Interviewer: The target is the tail terminator from Weaselvirus: MGLLSTARQDIKETLEQNGIKAVGYNEDNILAPVAIIVPDEMYILPPANKQKMNQLNVGISVLVVASRGLKDKHADELDDLIEKVVLLLDEFMDIDYVTGPGKVSIKSQDHLGAVIHVQYQIKIGGSN

The starting nanobody, numbered sequentially along its chain, is: EVQLVESGGGLVQAGGSLRLSCVASGITSSSYEMAWYRQPPGNERDWVATIIDDVTIYADSVKGRFTVSRDNAKNTLYLQMNSLEPEDTATYYCWDYFNRIWGQGTLVTVSS

Modelled complex:
């Protein structure tokens, strides 16, 4: 069980328990509206406080995608999805920044989407 | 240390095309997420497009005209800019989210 895999699973479970469909990036049958959890490589970033150098900072991008279409109702849907995801993830992760709104093509269909960037801290040496 | 170097900027007439490159050095692979930003003269830096692995997302102002791609074997991010307009005049920067690094920028000037 990898530490990054656990972080992605925590995000997925949190979102799904709150009515937001969440999938991994490489799934073939992605149906919007959805949150796509993009795995980043595990890396060590200095914490804001150098006295906590026993932690891994893991960057994870969550791509939120509204239902197919580019109308005002889809923009409203995306705004609502961004807010819900940010509020849910802020409870146990650091919200870094959000990119978008913008246009995403999924299976040759246009959607509105945004990228929510979060950081997740994992203690070094905490694994079994 | 990772460094990003943009190239391919220049002067072009409206309706023309340019292809920008952003070459990463000091790493064996780019992060999953990279982006293009631009800073028009006298203005703040604006987001243009993001690529996450193979998925791209574009600002409304460039949709249908700009295409992001990358070649991980060459550690290079590309921005193909077509149907250029004077409003596209800016210094273009690449951004590597994983490494938190900006390039130095490449200037694009679009004349009427």
């Amino acid at each position: 069980m990898g530490l990054l895999s656990t972080a992605r699973q925590d995000i997925k479970e949190t979102l799904e328990q709150n009515g937001i469909k969440a999938v991994g990036y490489n799934e073939d049958n992605i149906l919007a509206p959805v949150a796509i959890i993009v795995p980043d490589e595990m890396y060590i970033l200095p914490p804001a406080n150098k006295q906590k150098m026993n932690q891994l900072n893991v960057g994870i991008s969550v791509l939120v995608v509204a239902s197919r279409g580019l109308k005002d109702k889809h923009a409203d849907e995306l705004d609502d999805l961004i807010e819900k995801v940010v509020l849910l993830l802020d409870e146990f992760m650091d919200i870094d920044y959000v990119t978008g709104p913008g246009k995403v093509s999924i299976k040759s269909q246009d959607h509105l989407g945004a990228v929510i960037h979060v950081q997740y801290q994992i203690k070094i040496g905490g694994s079994n | 240390e990772v460094q990003l170097v943009e190239s391919g900027g220049g002067l072009v007439q409206a309706g023309g095309s340019l292809r920008l490159s952003c070459v990463a050095s000091g790493i064996t692979s780019s992060s999953y997420e990279m982006a293009w930003y631009r800073q028009p003269p006298g203005n703040e830096r604006d987001w243009v497009a993001t690529i996450i692995d193979d998925v791209t997302i574009y600002a409304d102002s460039v949709k249908g005209r700009f295409t992001v791609s990358r070649d991980n074997a060459k550690n290079t991010l590309y921005l193909q800019m077509n149907s250029l307009e004077p409003e596209d005049t800016a210094t273009y920067y690449c951004w590597d989210y994983f490494n938190r690094i900006w390039g130095q920028g490449t200037l694009v000037t679009v004349s009427s």

Designer: Every structure and outcome here is computed rather than measured, with effects on binding inferred from how the predicted complexes rate.

Interviewer: The first trial is V55F in the binder's CDR2, where the valine rests against target Y25. What happens?

Designer: The swap is predicted to be beneficial and gives us the current lead. F55 reaches target I30, I36 and L63 instead of Y25. The larger ring probably covers a hydrophobic patch that valine is too short to reach.

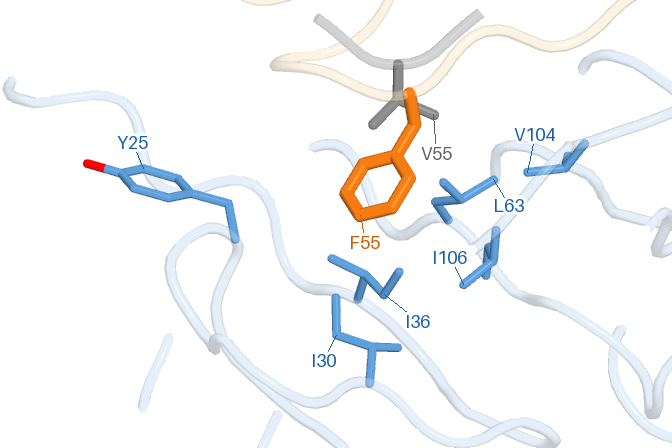
Binder swap V55F near target I30, I36 and L63, with the old side chain gray, the new one orange and target residues blue. Dashes in these pictures mark polar contacts in a single prediction; the text counts only contacts that most of the models share.

Interviewer: Next come E33Q in CDR1 and T56Q in CDR2. Binder E33 hydrogen-bonds to target S61 and H117 and packs against that histidine, while T56 only grazes target K103, V104 and S105.

Designer: The result is a large predicted loss. Q33 keeps the hydrogen bonds but loses the packing, and Q56 stays marginal. Removing the charge beside H117 may be the cost, though the paired swaps leave that uncertain.

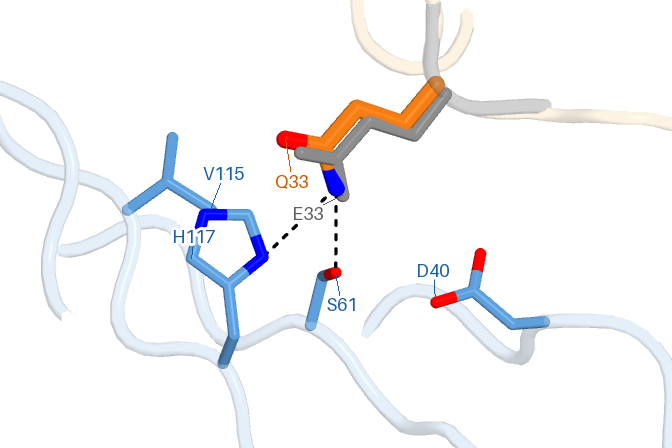
Binder swap E33Q beside target S61 and H117.

Interviewer: What about F55Y with Y97K? Binder F55 sits on the hydrophobic patch. The binder's Y97, in CDR3, hydrogen-bonds to target D96 and lies against the target's own Y97 and H117.

Designer: This ranks worse. Y55 keeps target I36 and L63 but loses I30. K97 stays against H117 and bonds to S61, giving up target D96 and Y97. A hydroxyl may suit the nonpolar patch poorly, but either swap could be responsible.

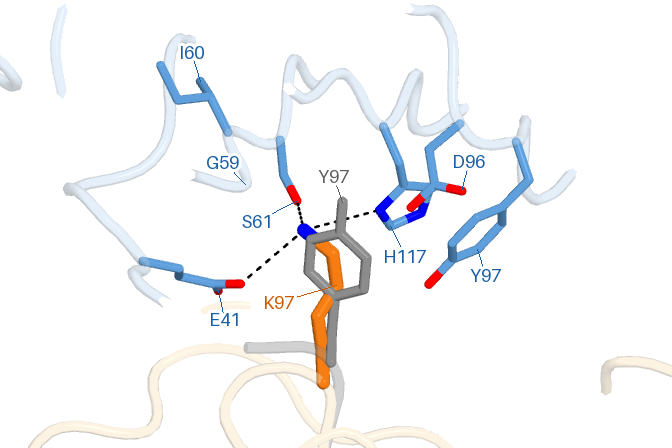
Binder swap Y97K among target S61, D96, Y97 and H117.

Interviewer: Now I52Y and I57D, both in CDR2. Binder I52 touches target V38, and I57 lies on target G102, V104, G113 and A114.

Designer: The modelled interface deteriorates sharply, and the binder can no longer be placed reliably. With no trustworthy contacts, I can only suggest that tyrosine crowds V38 or that aspartate puts a charge on a nonpolar surface.

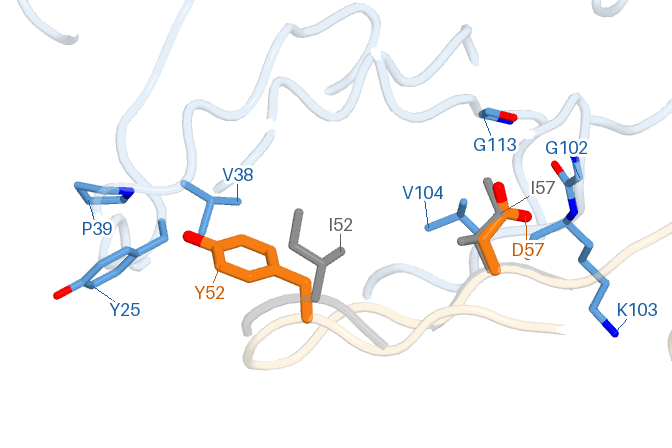
Binder swaps I52Y and I57D, laid onto the earlier design's pose, near target V38, G102 and V104.

Interviewer: In CDR3, what do Y97N and F98M do? Binder Y97 contacts target D96, Y97 and H117, and F98 leans on target Y43 and G59.

Designer: They bring a predicted gain, and both join F55 in the current lead. N97 hydrogen-bonds to target D40 and Y97, while M98 settles against target E41. A small amide and a flexible chain may fit this polar edge better than two rings, although I can't divide the credit.

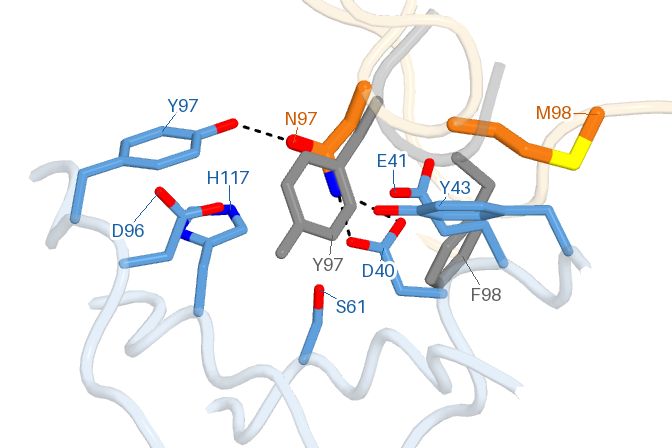
Binder swaps Y97N and F98M near target D40, E41 and Y97.

Interviewer: Then Y32L in CDR1, D54R in CDR2 and N99Y in CDR3. Binder Y32 packs against target Y25 and P39, and the other two have no lasting contact.

Designer: The modelled interface improves, so all three are carried into the current lead. L32 keeps its partners and adds target V38. R54 hydrogen-bonds to the backbone of target Y25 and E27, a loop that arginine has the length to reach. Y99 remains unengaged. The new contacts point toward L32 and R54, but neither is isolated.

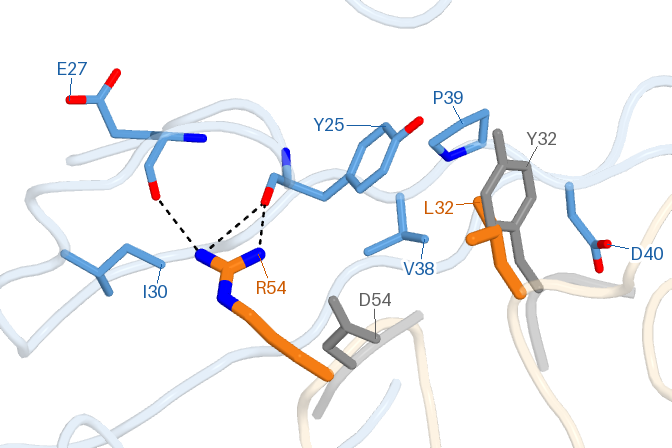
Binder swaps Y32L and D54R beside target Y25, E27, V38 and P39.

Interviewer: How about E33D, D53K and Y99L together? Binder E33 holds target S61 and H117, close to the like-charged D40. D53, in CDR2, touches target Y25, and Y99 has no steady partner.

Designer: That combination ranks far worse. D33 keeps the hydrogen bonds without packing on H117, K53 still touches Y25, and L99 stays free. Binder L32 also loses target Y25 and P39, so the shorter acid or the charge reversal may be unsettling CDR1.

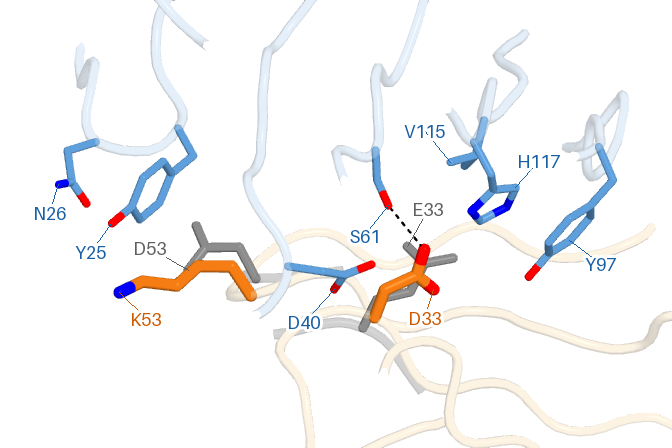
Binder swaps E33D and D53K near target Y25, S61 and H117.

Interviewer: And D53I alone, replacing the aspartate against target Y25?

Designer: It is predicted to be neutral, and the current lead stands. I53 touches Y25 and adds target V38, while binder L32 loses Y25. Those changes may cancel. The acid at 53 appears dispensable.

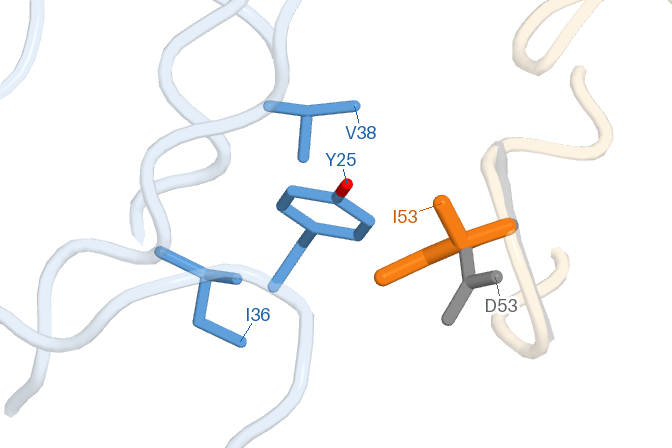
Binder swap D53I near target Y25, I36 and V38.

Interviewer: The next trial combines Y58F in CDR2 with W95D and N97D in CDR3. Binder Y58 pairs backbone to backbone with target K103. W95 hydrogen-bonds to target Y97, and N97 to both that tyrosine and D40.

Designer: This is predicted to be strongly deleterious. F58 preserves the backbone bond, but D95 has no stable contact. D97 still bonds to target Y97, yet puts negative charge beside target D40 and E41. Repulsion and the missing tryptophan are both plausible causes.

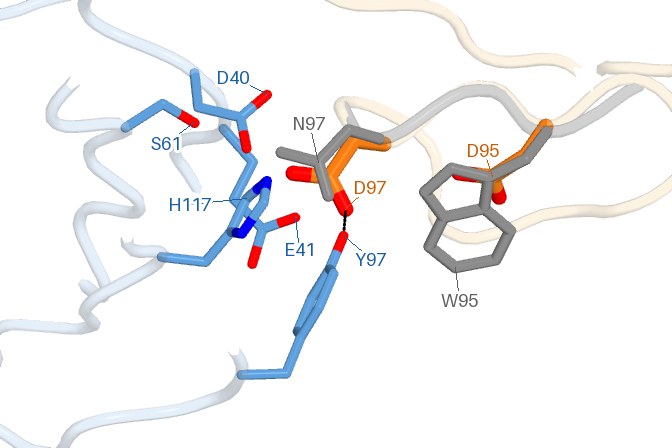
Binder swaps W95D and N97D near target D40, E41 and Y97.

Interviewer: What does E33D do by itself, given the glutamate's hydrogen bonds to target S61 and H117 and its packing on the histidine?

Designer: It ranks worse. D33 retains the charge and hydrogen bonds, but the packing on H117 disappears, and binder L32 loses target Y25. Binder M98 gains a backbone bond to target D40, apparently without compensating. Glutamate's extra methylene seems to matter, so charge alone is not enough.

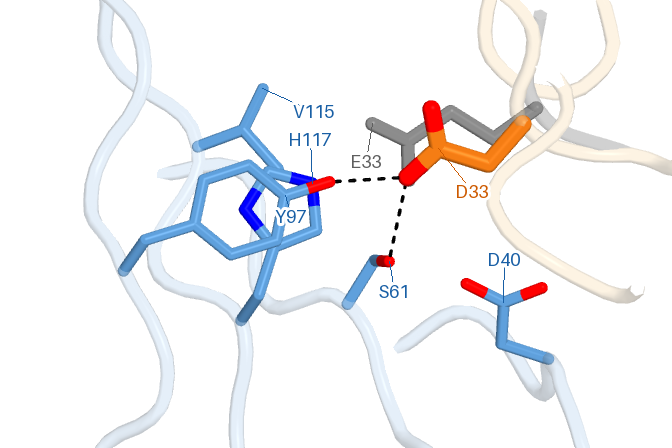
Binder swap E33D among target D40, S61 and H117.

Interviewer: Now I52R, I57Y and R100Y. Binder I52 rests on target V38, I57 on target G102, and R100 in CDR3 forms a salt bridge with target D96.

Designer: The predicted loss is severe, with no dependable binding pose. Both isoleucines give way to larger, more polar residues, and the charge needed for the salt bridge is gone. Any of these could contribute.

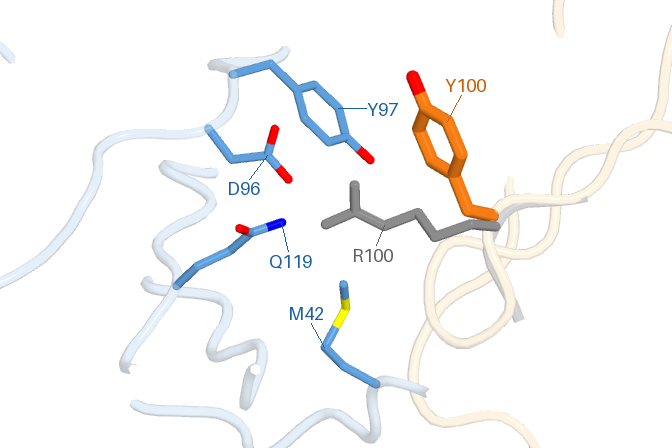
Binder swap R100Y, laid onto the earlier design's pose, near target D96, Y97 and Q119.

Interviewer: What of L32Y, N97S and R100L? Binder L32 packs against target Y25, V38 and P39, N97 bonds to target D40 and Y97, and R100 pairs with target D96.

Designer: The modelled interface deteriorates. Y32 keeps the packing and adds a hydrogen bond to Y25, while S97 bonds only to D40. L100 lies against target E41 and Y43. I suspect that this packing is a poor exchange for the salt bridge.

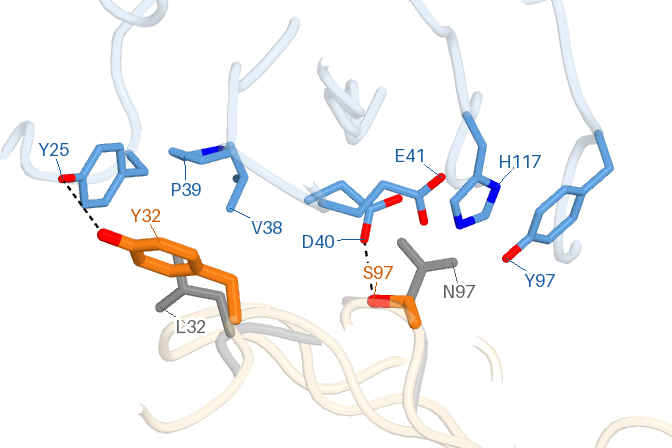
Binder swaps L32Y and N97S near target Y25, P39, D40 and Y97.

Interviewer: Next is E33W alone, at the glutamate that engages target S61 and H117.

Designer: It ranks far worse, and the prediction finds no convincing placement for the binder. A bulky indole probably cannot fit this polar site or reproduce the carboxylate's hydrogen bonds.

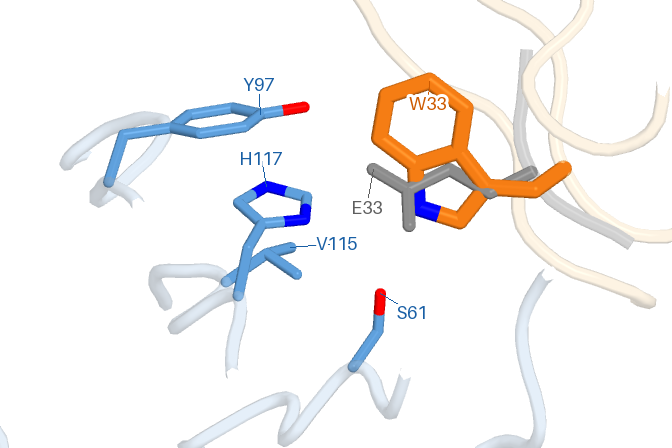
Binder swap E33W near target S61, V115 and H117.

Interviewer: And Y58L with N97S? Binder Y58 makes the backbone bond to target K103, and N97 links target D40 and Y97.

Designer: The ranking is essentially unchanged, so we keep the current lead. L58 maintains the backbone bond, which needs no particular side chain. S97 holds D40 alone, and binder R100 adds contact with target E41. Serine seems tolerated, making it a less likely cause of the predicted loss when it accompanied L32Y and R100L.

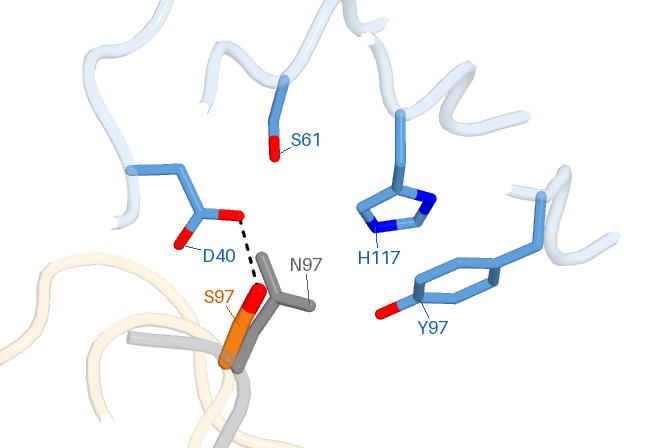
Binder swap N97S near target D40 and Y97.

Interviewer: Back in CDR2, we have D53N and F55P. Binder D53 touches target Y25, and F55 now lies on target I36, L63 and I106.

Designer: Together they are predicted to be highly deleterious. N53 keeps Y25, but P55 leaves the patch and touches target V104. Elsewhere, binder R54 loses its bond to target Y25, W95 its bond to target Y97, and E33 its packing on H117. Since 53 tolerates isoleucine, proline is the likelier cause, removing the ring and perhaps distorting the loop.

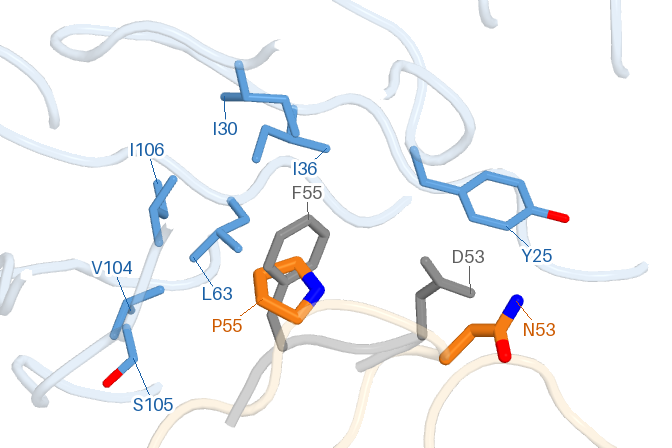
Binder swaps D53N and F55P near target Y25, I36, L63 and V104.

Interviewer: What happens with M98L and R100I? Binder M98 packs against target E41, and R100 has its salt bridge to target D96.

Designer: There is a predicted loss. L98 still meets E41, but I100 finds no steady partner. Binder W95 loses its bond to target Y97, and framework W47 loses target G102. The missing salt bridge may loosen the wider interface, though leucine could contribute.

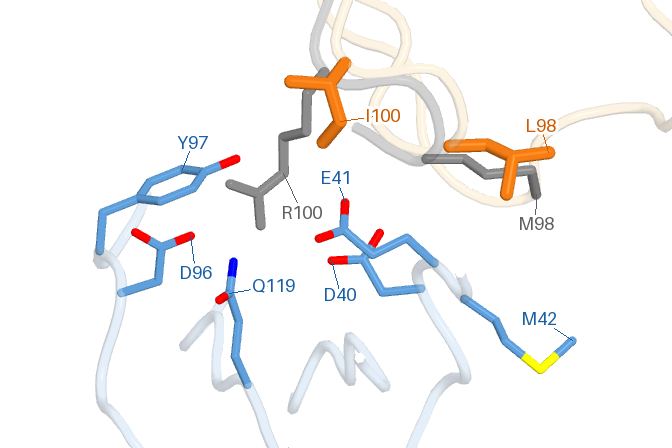
Binder swaps M98L and R100I near target E41 and D96.

Interviewer: And I52V with R100I, where binder I52 touches target V38 and R100 pairs with target D96?

Designer: This ranks worse. V52 keeps V38, while I100 moves against target E41 and binder M98 loses that contact. Every variant lacking R100 falls behind, which suggests the salt bridge matters, although that position never changes alone.

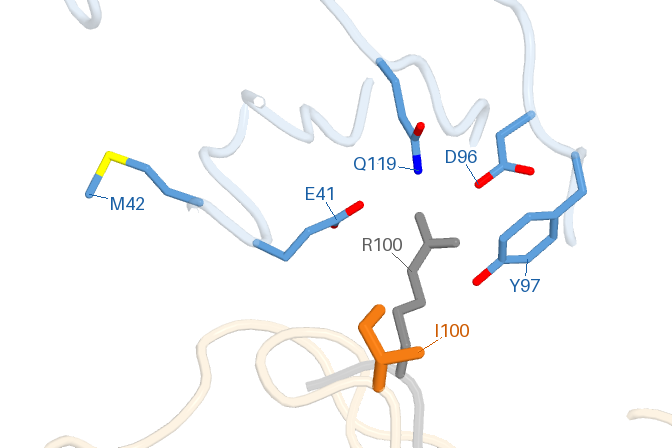
Binder swap R100I near target E41 and D96.

Interviewer: Which design comes out best overall?

Designer: The one carrying Y32L, D54R, V55F, Y97N, F98M and N99Y. It ranks far better than the start, and its interface is predicted with confidence: EVQLVESGGGLVQAGGSLRLSCVASGITSSSLEMAWYRQPPGNERDWVATIIDRFTIYADSVKGRFTVSRDNAKNTLYLQMNSLEPEDTATYYCWDNMYRIWGQGTLVTVSS

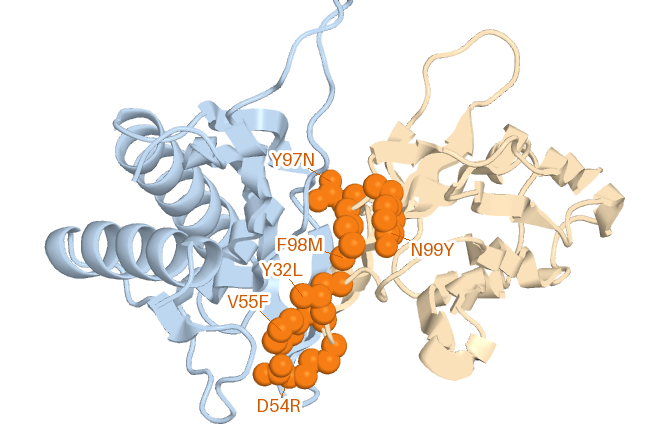
The whole final complex, with the target pale blue, the binder pale orange and side chains that differ from the start as orange spheres.

Interviewer: What does this target want from a binder?

Designer: The predictions most clearly favor phenylalanine at binder 55, on the hydrophobic patch of target I36, L63 and I106, and glutamate at 33, reaching target S61 and H117. Evidence from combined swaps supports R100 opposite target D96, W95 bonding to target Y97, and a small, uncharged polar residue at 97 beside target D40.

The favored design also places binder L32 and I52 against target V38, I57 and W47 against the stretch around G102, R54 at the Y25 to E27 backbone, and M98 against E41. Binder 53 looks more permissive, as does 58, which contributes through its backbone.

The predictions disfavor shortening or enlarging E33. Less certainly, they argue against neutralizing it, putting proline at 55, introducing bulky or charged residues at 52 and 57, adding acids at 95 and 97, and trading R100 for a hydrophobic side chain.